# Tuning an antibody Fv against a winged helix-turn-helix protein

The target was a bacterial protein containing a winged helix-turn-helix domain. The site was mostly helical, combining tryptophans, small hydrophobic residues and charged side chains near the C-terminus. Every structure and binding outcome here came from computational prediction rather than measurement.

Target: MTKEKIGEAAGLVWEKLITKDEIGLTELPRALKLKSDIAYQALGWLAREDKIHYRTKAGKVYVSLVEKEREVAKAAH

Starting Fv: VH: EVQLQESGPSLVKPSQTLSLTCSVTGVSITDEYLNWIRKFPGNKFEYMGYINDKGGSYYNPSLKSRISFTRDTSKNQFYLKLNSVTTEDTATYYCAILRRYIWGAGTTVTVSS VL: DVVMTQSPVSLPVSLGDQASISCRSSQSDPVLPNYTPLHWFLQKPGQSPKLLIYKASNLASGVPDRFSGSGSGTDFTFKISRVEAEDLGVYFCFQANQFPFTFGGGTKLEIK

Modelled complex:
């Protein structure tokens, strides 16, 4: 497991979140065909960059892009 | 096939309001982010801003006091208004769906007294 | 605003030459090294811009493989391995990372 591999996974998560308003935390690794340890380190990468936020609904955690990041990404991507 | 076409006046006098229309076919404008971009004489582009899929508008700060976007979802059209134009607003104006890399053909507007 | 500095302004070539165009951004690139929303367009007189390279290094559909893009961070390069007559026109880099999006000043590719 390398920083490059985690950075690549962060890009995949970011691209997925452009097309979905939010995704369940436990669904995320399967949706991207990633091992969960890699997927969750990738979320940590995006969280450190202030690009995502988490929300709990009925005991289940969801992740989404912050509004500013999502708007810019959708305008051009 | 998605297509964009700009239309409007080719000549506008200084201090007037420039109004342009982007007509969209092949996709609903409620599913897209729609952009205005202009190209000045001398090959210089300026990104003007976008309207999002819910109708919210976001403008380049350089134009914020003079620019507004609206749309008519029943006509599938997207509009630009630019107030108080000067000769420096002379440009070719494009509408675009940037995420699809689709541009309209452009419409040339000259601001002259 | 992110300033995109493109060089050269004019690039005279002979047909068959290699051409190279540089684009430098005033601010750091995205943190994600394999995802850079930096695109290259060609515009010919009387035409709308045509995408050649997207996300720094990806060849757009239908674009010949003599075109390429590279770079990351603040420094990006566009190359044509063998210039053909149909390649003449003005090339622009475009950053879609930060709003407002911004363009390079253009490079006119022309015959010596």

Numbering is sequential along each chain, and binder residues are labelled heavy or light. Initially, the heavy chain gathered around target E71, K74 and A75, while the light chain reached target W14, W45 and the stretch from V72 to H77. Each round began from the parent, meaning the best design so far.

## Round 1

Two heavy swaps were made, Y to G at position 33 and Y to S at position 50. Compared with the parent, this binder showed a loss of predicted affinity. Both tyrosines had hydrogen-bonded to target E71 and rested against A75. The variant could not be placed reliably, but removing both rings probably cost that grip.

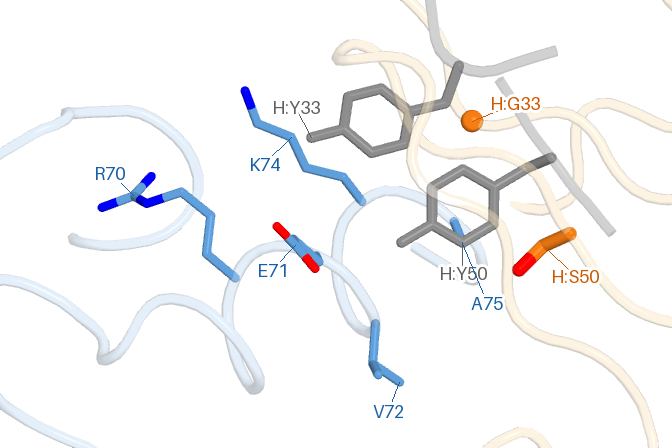
Heavy Y33G and Y50S near target E71, K74 and A75, with old side chains gray, new ones orange and target residues blue. The close-ups each come from a single predicted structure, whose polar contacts are dashed; only those that persist from model to model count as bonds in the text.

## Round 2

Heavy N to D at position 35 came with light V to A at position 31 and L to K at position 32. In the prediction, the variant seemed to bind about as strongly as the parent, which was kept.

The binder shifted. Light K32 stayed against target W14 and formed a salt bridge with E69, while the heavy L98 backbone hydrogen-bonded to target H77. Lost light-chain packing against target W45, V72, A76 and H77 may have cancelled those gains.

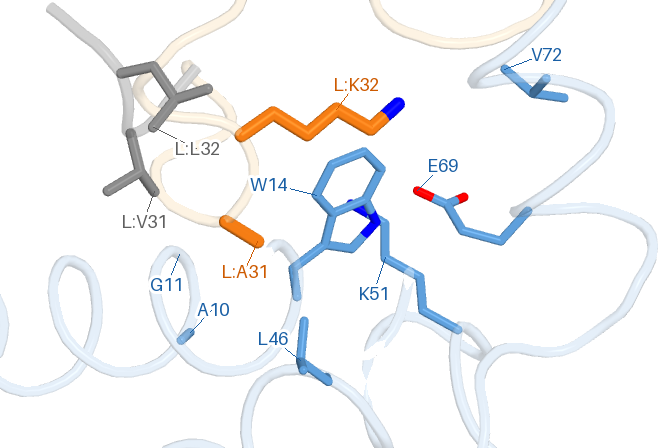
Light V31A and L32K near target W14 and E69, with the old binder overlaid on the new pose.

## Round 3

After heavy Y to R at position 33 and L to M at position 98, the binder was predicted to lose affinity relative to the parent. Heavy L98 had only grazed the target, making heavy Y33 the likelier loss. Arginine might pair with target E71, but would also sit near the positive K74. No dependable structure emerged to check this.

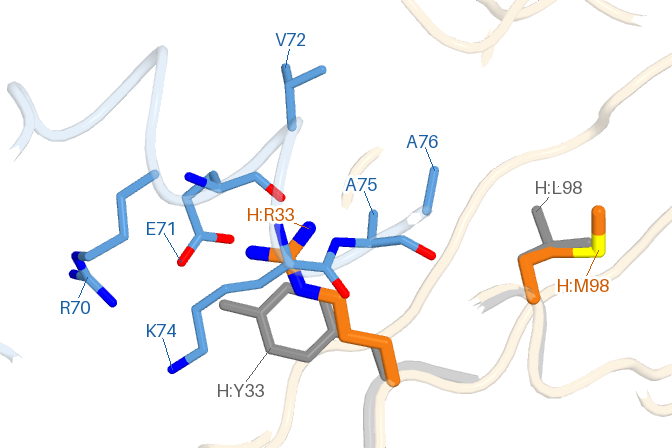
Heavy Y33R and L98M, overlaid on the parent's pose near target E71, K74 and A76.

## Round 4

With heavy Y to Q at position 33 and R to Q at position 99 engineered in, the target was expected to find the binder a looser partner. Heavy R99 had lain against target H77. The new arrangement was uncertain, though glutamine plausibly lacked the flat surface that heavy Y33 had offered the target helix.

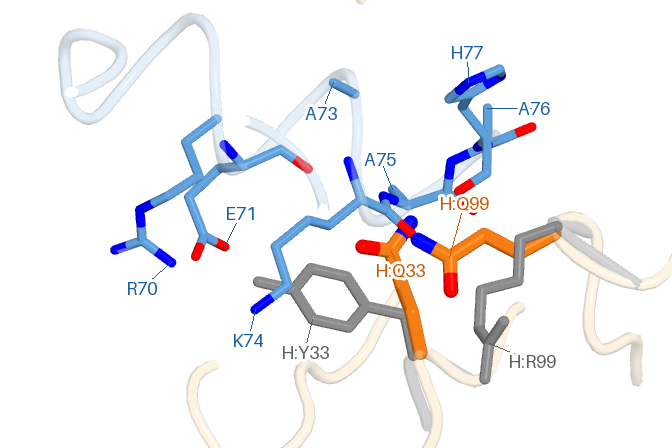
Heavy Y33Q and R99Q, overlaid on the parent's pose near target E71 and H77.

## Round 5

Heavy Y to R at position 33 was combined with light N to K at position 34 and Y to L at position 35. Put simply, the modelled binder stuck less tightly. Light Y35 had touched target W14 and H77, while light N34 had skimmed target G7 and E8. With two contacting rings gone and no trustworthy placement, the blame could not be divided.

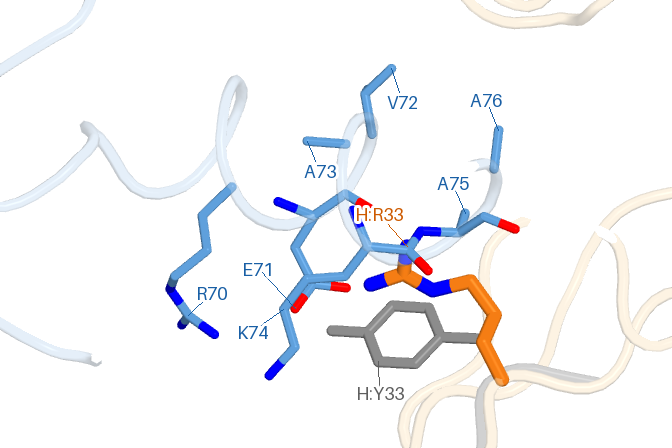
Heavy Y33R, overlaid on the parent's pose near target E71, K74 and A75.

## Round 6

The swaps were heavy L to I at position 98 and light P to Y at position 37. Against the parent, this binder showed a gain in predicted affinity, and both were carried forward.

Light P37 had made no lasting contact, whereas the tyrosine reached target W14 and H77, ring side chains that suit an aromatic neighbour. Heavy I98 settled against target A76, which leucine had only brushed. Light P30 and F99 picked up target W45 and V72 respectively, and light Y35 let go of target H77. Fuller packing probably helped, though neither swap was tested alone.

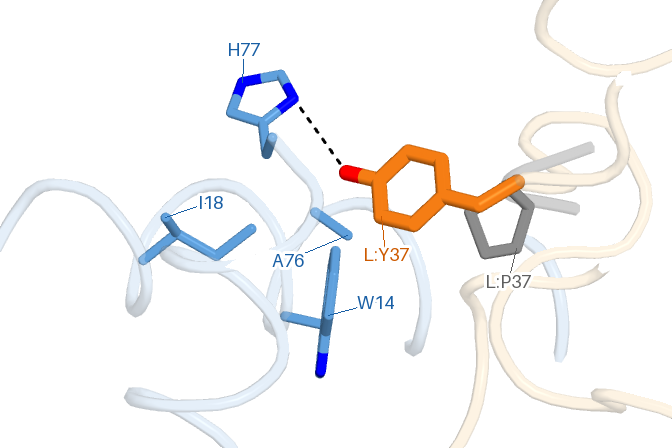
Light P37Y near target W14 and H77.

## Round 7

The variant with heavy R to Y at position 99 and light F to V at position 99 seemed, as modelled, to bind about as strongly as the parent. Heavy Y99 kept target H77 and added A76, and light V99 still reached target V72, but heavy Y58 lost target E71. Both swapped positions appeared tolerant, and neither swap was kept.

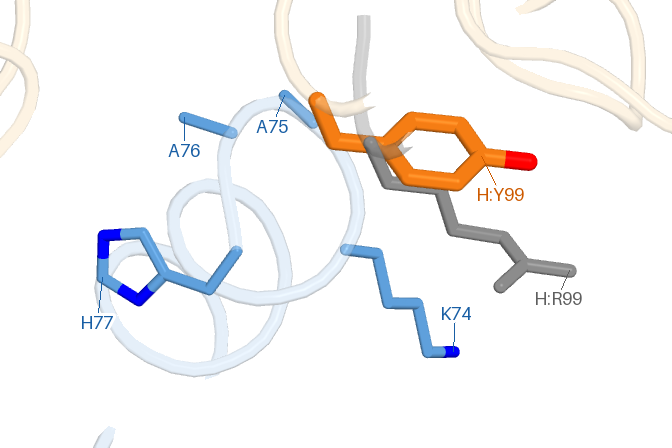
Heavy R99Y near target A76 and H77.

## Round 8

After heavy D to S at position 53 and Y to N at position 58, computed affinity was level with the parent, which stayed. Heavy D53 had already lost its initial salt bridge to target K74, and serine made no stable contact either. Heavy position 58 traded packing against target E71 for a glancing touch on V72, apparently at little cost.

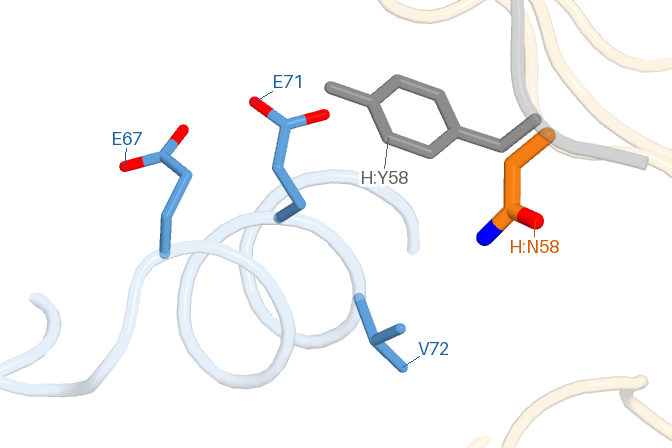
Heavy Y58N near target E67, E71 and V72.

## Round 9

The light chain took V to I at position 31, Y to N at position 35 and F to Y at position 101. The target was predicted to find this a far looser partner. In the parent, light V31 had no persistent contact, light Y35 leaned on target E15, and light F101 covered target V72, A75 and A76. The variant had no reliable placement, so contacts could not explain the size of the drop.

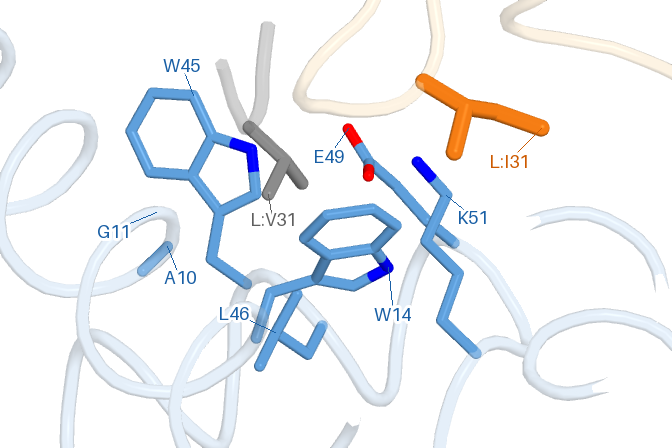
Light V31I, overlaid on the parent's pose near target G11, W14 and W45.

## Round 10

Light V to P at position 31 and F to P at position 101 made the binder stick far less tightly in the prediction. No convincing complex formed. Removing the ring over target V72, A75 and A76 was one likely cause, and proline's constrained backbone may also have reshaped either loop.

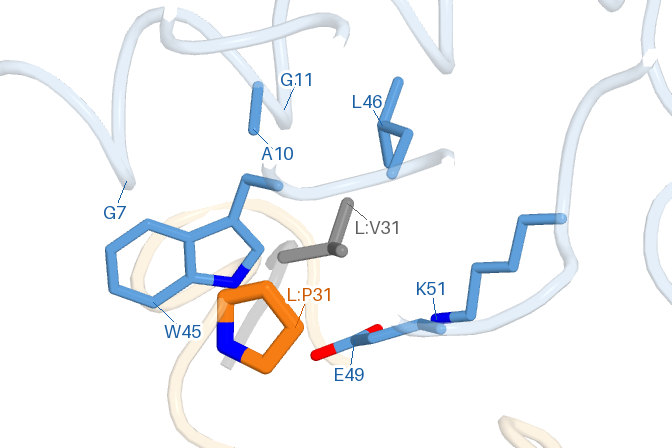
Light V31P near target A10, G11 and W45.

## Round 11

Relative to the parent, the binder carrying heavy I to A at position 98 and light Y to N at position 35 showed lower predicted affinity. The old side chains had contacted target A76 and E15 respectively. Alanine may have been too short to reach target A76, although the variant's geometry remained unresolved.

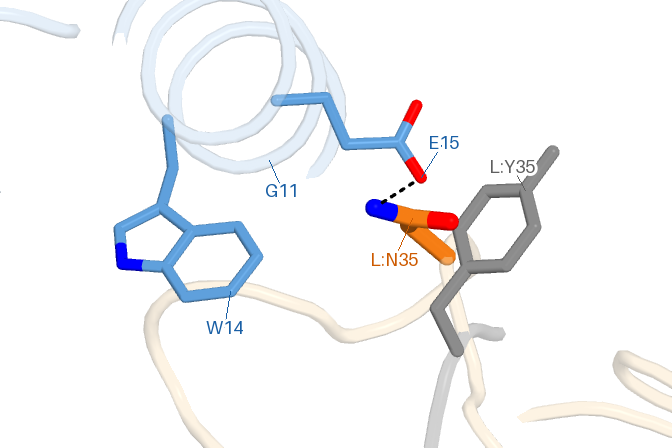
Light Y35N near target G11, W14 and E15.

## Round 12

Heavy Y to W at position 33 and Y to E at position 50 came with light F to S at position 99. The modelled variant seemed to bind far less strongly than the parent. It gave up both tyrosine hydroxyls directed at target E71 and a ring against V72. Its placement was doubtful, but tryptophan's bulk or repulsion between heavy E50 and target E71 could have contributed.

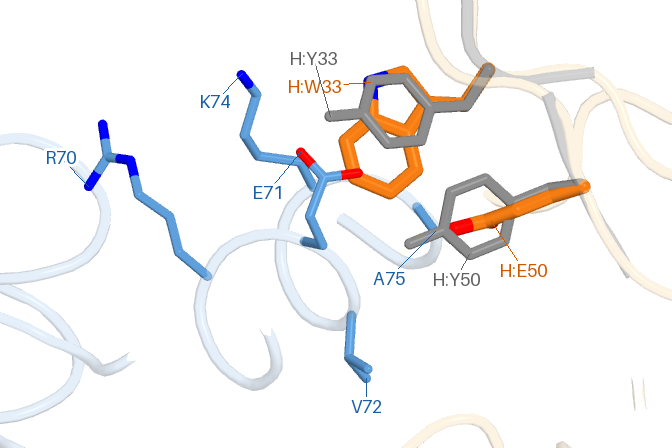
Heavy Y33W and Y50E, overlaid on the parent's pose near target E71 and A75.

## Round 13

After heavy Y to P at position 50, with light Y to N at position 35 and T to S at position 36, the binder showed a large predicted gain in affinity and became the parent.

Heavy P50 kept target A75 but released E71, while heavy Y58 gained a hydrogen bond to target E67 and packing against K68. Light position 35 lost target E15, and light position 36 remained without a stable contact. Light F101 also lost target V72 and A75, and heavy D53 came near the like-charged target E71.

These mixed changes did not readily explain so large a gain. The Fv may have reseated more favorably, but no single swap could be credited.

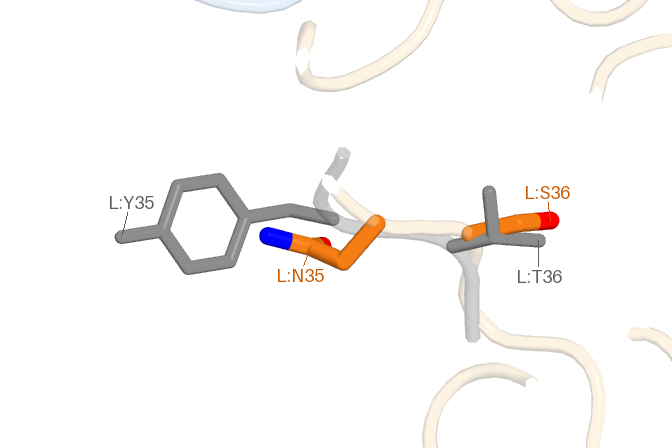
Light Y35N and T36S, with the old binder overlaid on the new pose and no target residue close enough to draw.

## Round 14

With light L to F at position 32 and A to G at position 96 built in, the target was expected to find an essentially unchanged partner. Light F32 lay against target G11 and W14, where leucine had only skimmed L12, and light Y37 gained a hydrogen bond to target H77. Light position 96 kept its own bond to that histidine, made through the backbone. The extra contacts brought no evident benefit, and the parent stayed.

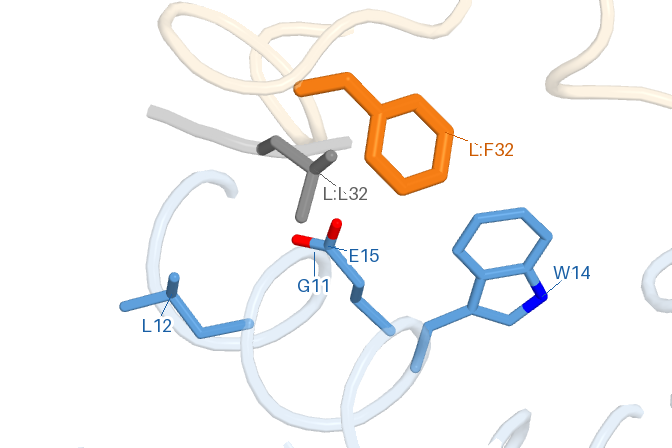
Light L32F near target G11, L12 and W14.

## Round 15

Put simply, heavy Y to E at position 33 and light F to L at position 101 made the modelled binder stick far less tightly. No reliable arrangement was found. Glutamate replaced a hydrogen-bond donor beside target E71 with a probably repulsive charge, and leucine may also have weakened the contact with target A76.

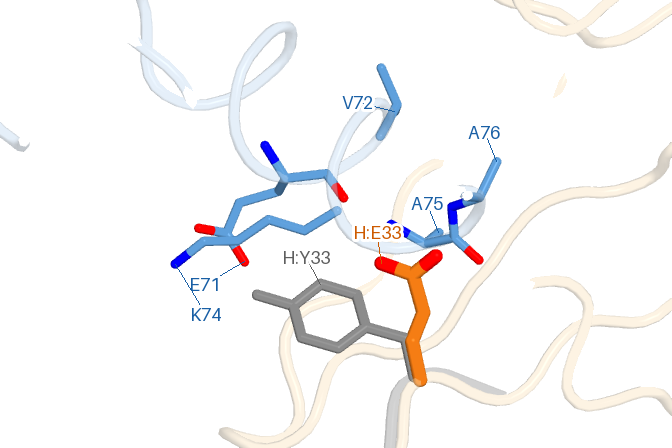
Heavy Y33E, overlaid on the parent's pose near target E71, K74 and A75.

## Round 16

Compared with the parent, the binder carrying light P to L at position 30 and Y to H at position 37 showed about the same predicted affinity and was not kept. Like the tyrosine, light H37 hydrogen-bonded to target E15 and lay against H77, and it added a hydrogen bond to the latter. Light L30 gave up target W45 and only grazed E49, possibly offsetting any benefit.

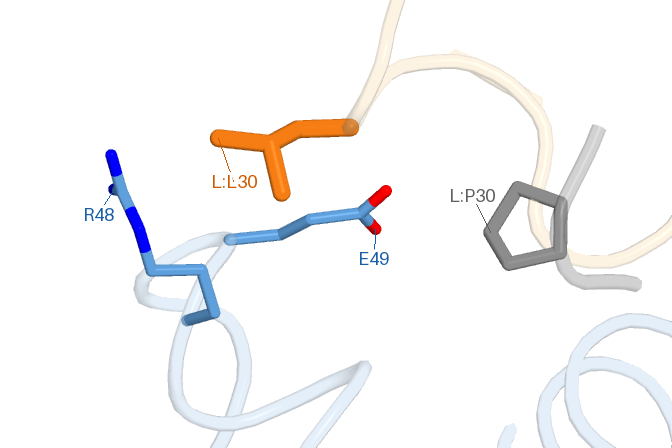
Light P30L near target R48 and E49, with the old binder overlaid on the new pose.

## Round 17

The variant with light V to I at position 31 and F to Y at position 101 seemed, by prediction, to bind more strongly than the parent, and replaced it.

Light I31 kept target W14 and added G11, where the absent side chain leaves room for a larger partner. Light Y101 kept target A76, regained V72 and hydrogen-bonded to the backbone of V72 and A73, presumably through its new hydroxyl. Light D29 gained a salt bridge with target K3, while light P30 lost target W45.

Both swaps had featured in round 9, whose variant differed from this one only at heavy position 50 and light position 36. Their value apparently depended on that background.

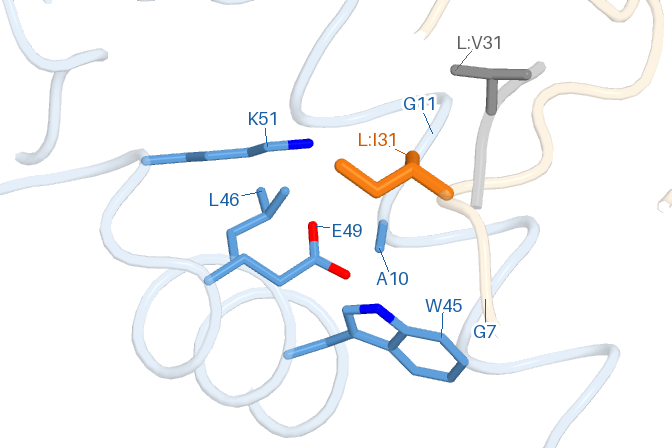
Light V31I near target A10, G11 and W45.

## The resulting design

The round 17 variant was the best overall, with a confidently modelled interface and far stronger predicted binding than the start. It carried heavy P50 and I98, plus light I31, N35, S36, Y37 and Y101.

Final Fv: VH: EVQLQESGPSLVKPSQTLSLTCSVTGVSITDEYLNWIRKFPGNKFEYMGPINDKGGSYYNPSLKSRISFTRDTSKNQFYLKLNSVTTEDTATYYCAIIRRYIWGAGTTVTVSS VL: DVVMTQSPVSLPVSLGDQASISCRSSQSDPILPNNSYLHWFLQKPGQSPKLLIYKASNLASGVPDRFSGSGSGTDFTFKISRVEAEDLGVYFCFQANQFPYTFGGGTKLEIK

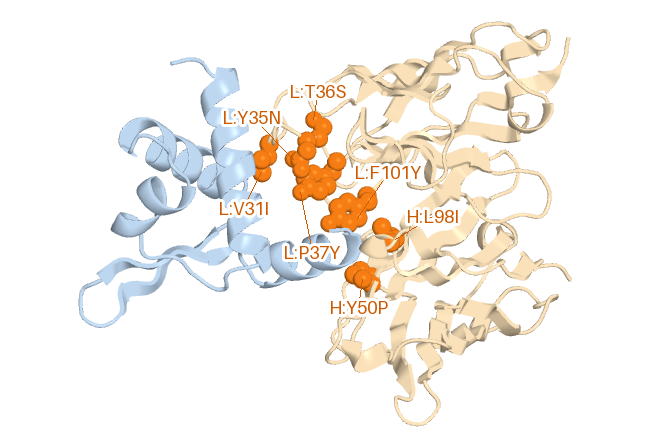
The final complex, with the target pale blue, the binder pale orange and side chains changed from the start as orange spheres.

## What this target wants from a binder

Along the target's C-terminal helix, the predictions favored tyrosine at heavy position 33, bonding to target E71 alongside heavy N52 and covering target K74 and A75. They also favored compact hydrophobic residues, heavy P50 and I98, against target A75 and A76, with light Y101 supplying both a ring and a donor for the target backbone.

Around target W14, the favored design placed an aliphatic side chain at light position 31 and a polar ring at light position 37, which also reached target E15 and H77. Heavy positions 53, 58 and 99 and light positions 32 and 99 looked more forgiving.

The predictions argued against replacing heavy Y33, putting glutamate at heavy position 33 or 50, or removing the aromatic ring at light position 101. Every such variant fared worse, though always with other swaps present, so each preference is best rechecked in the parent at hand.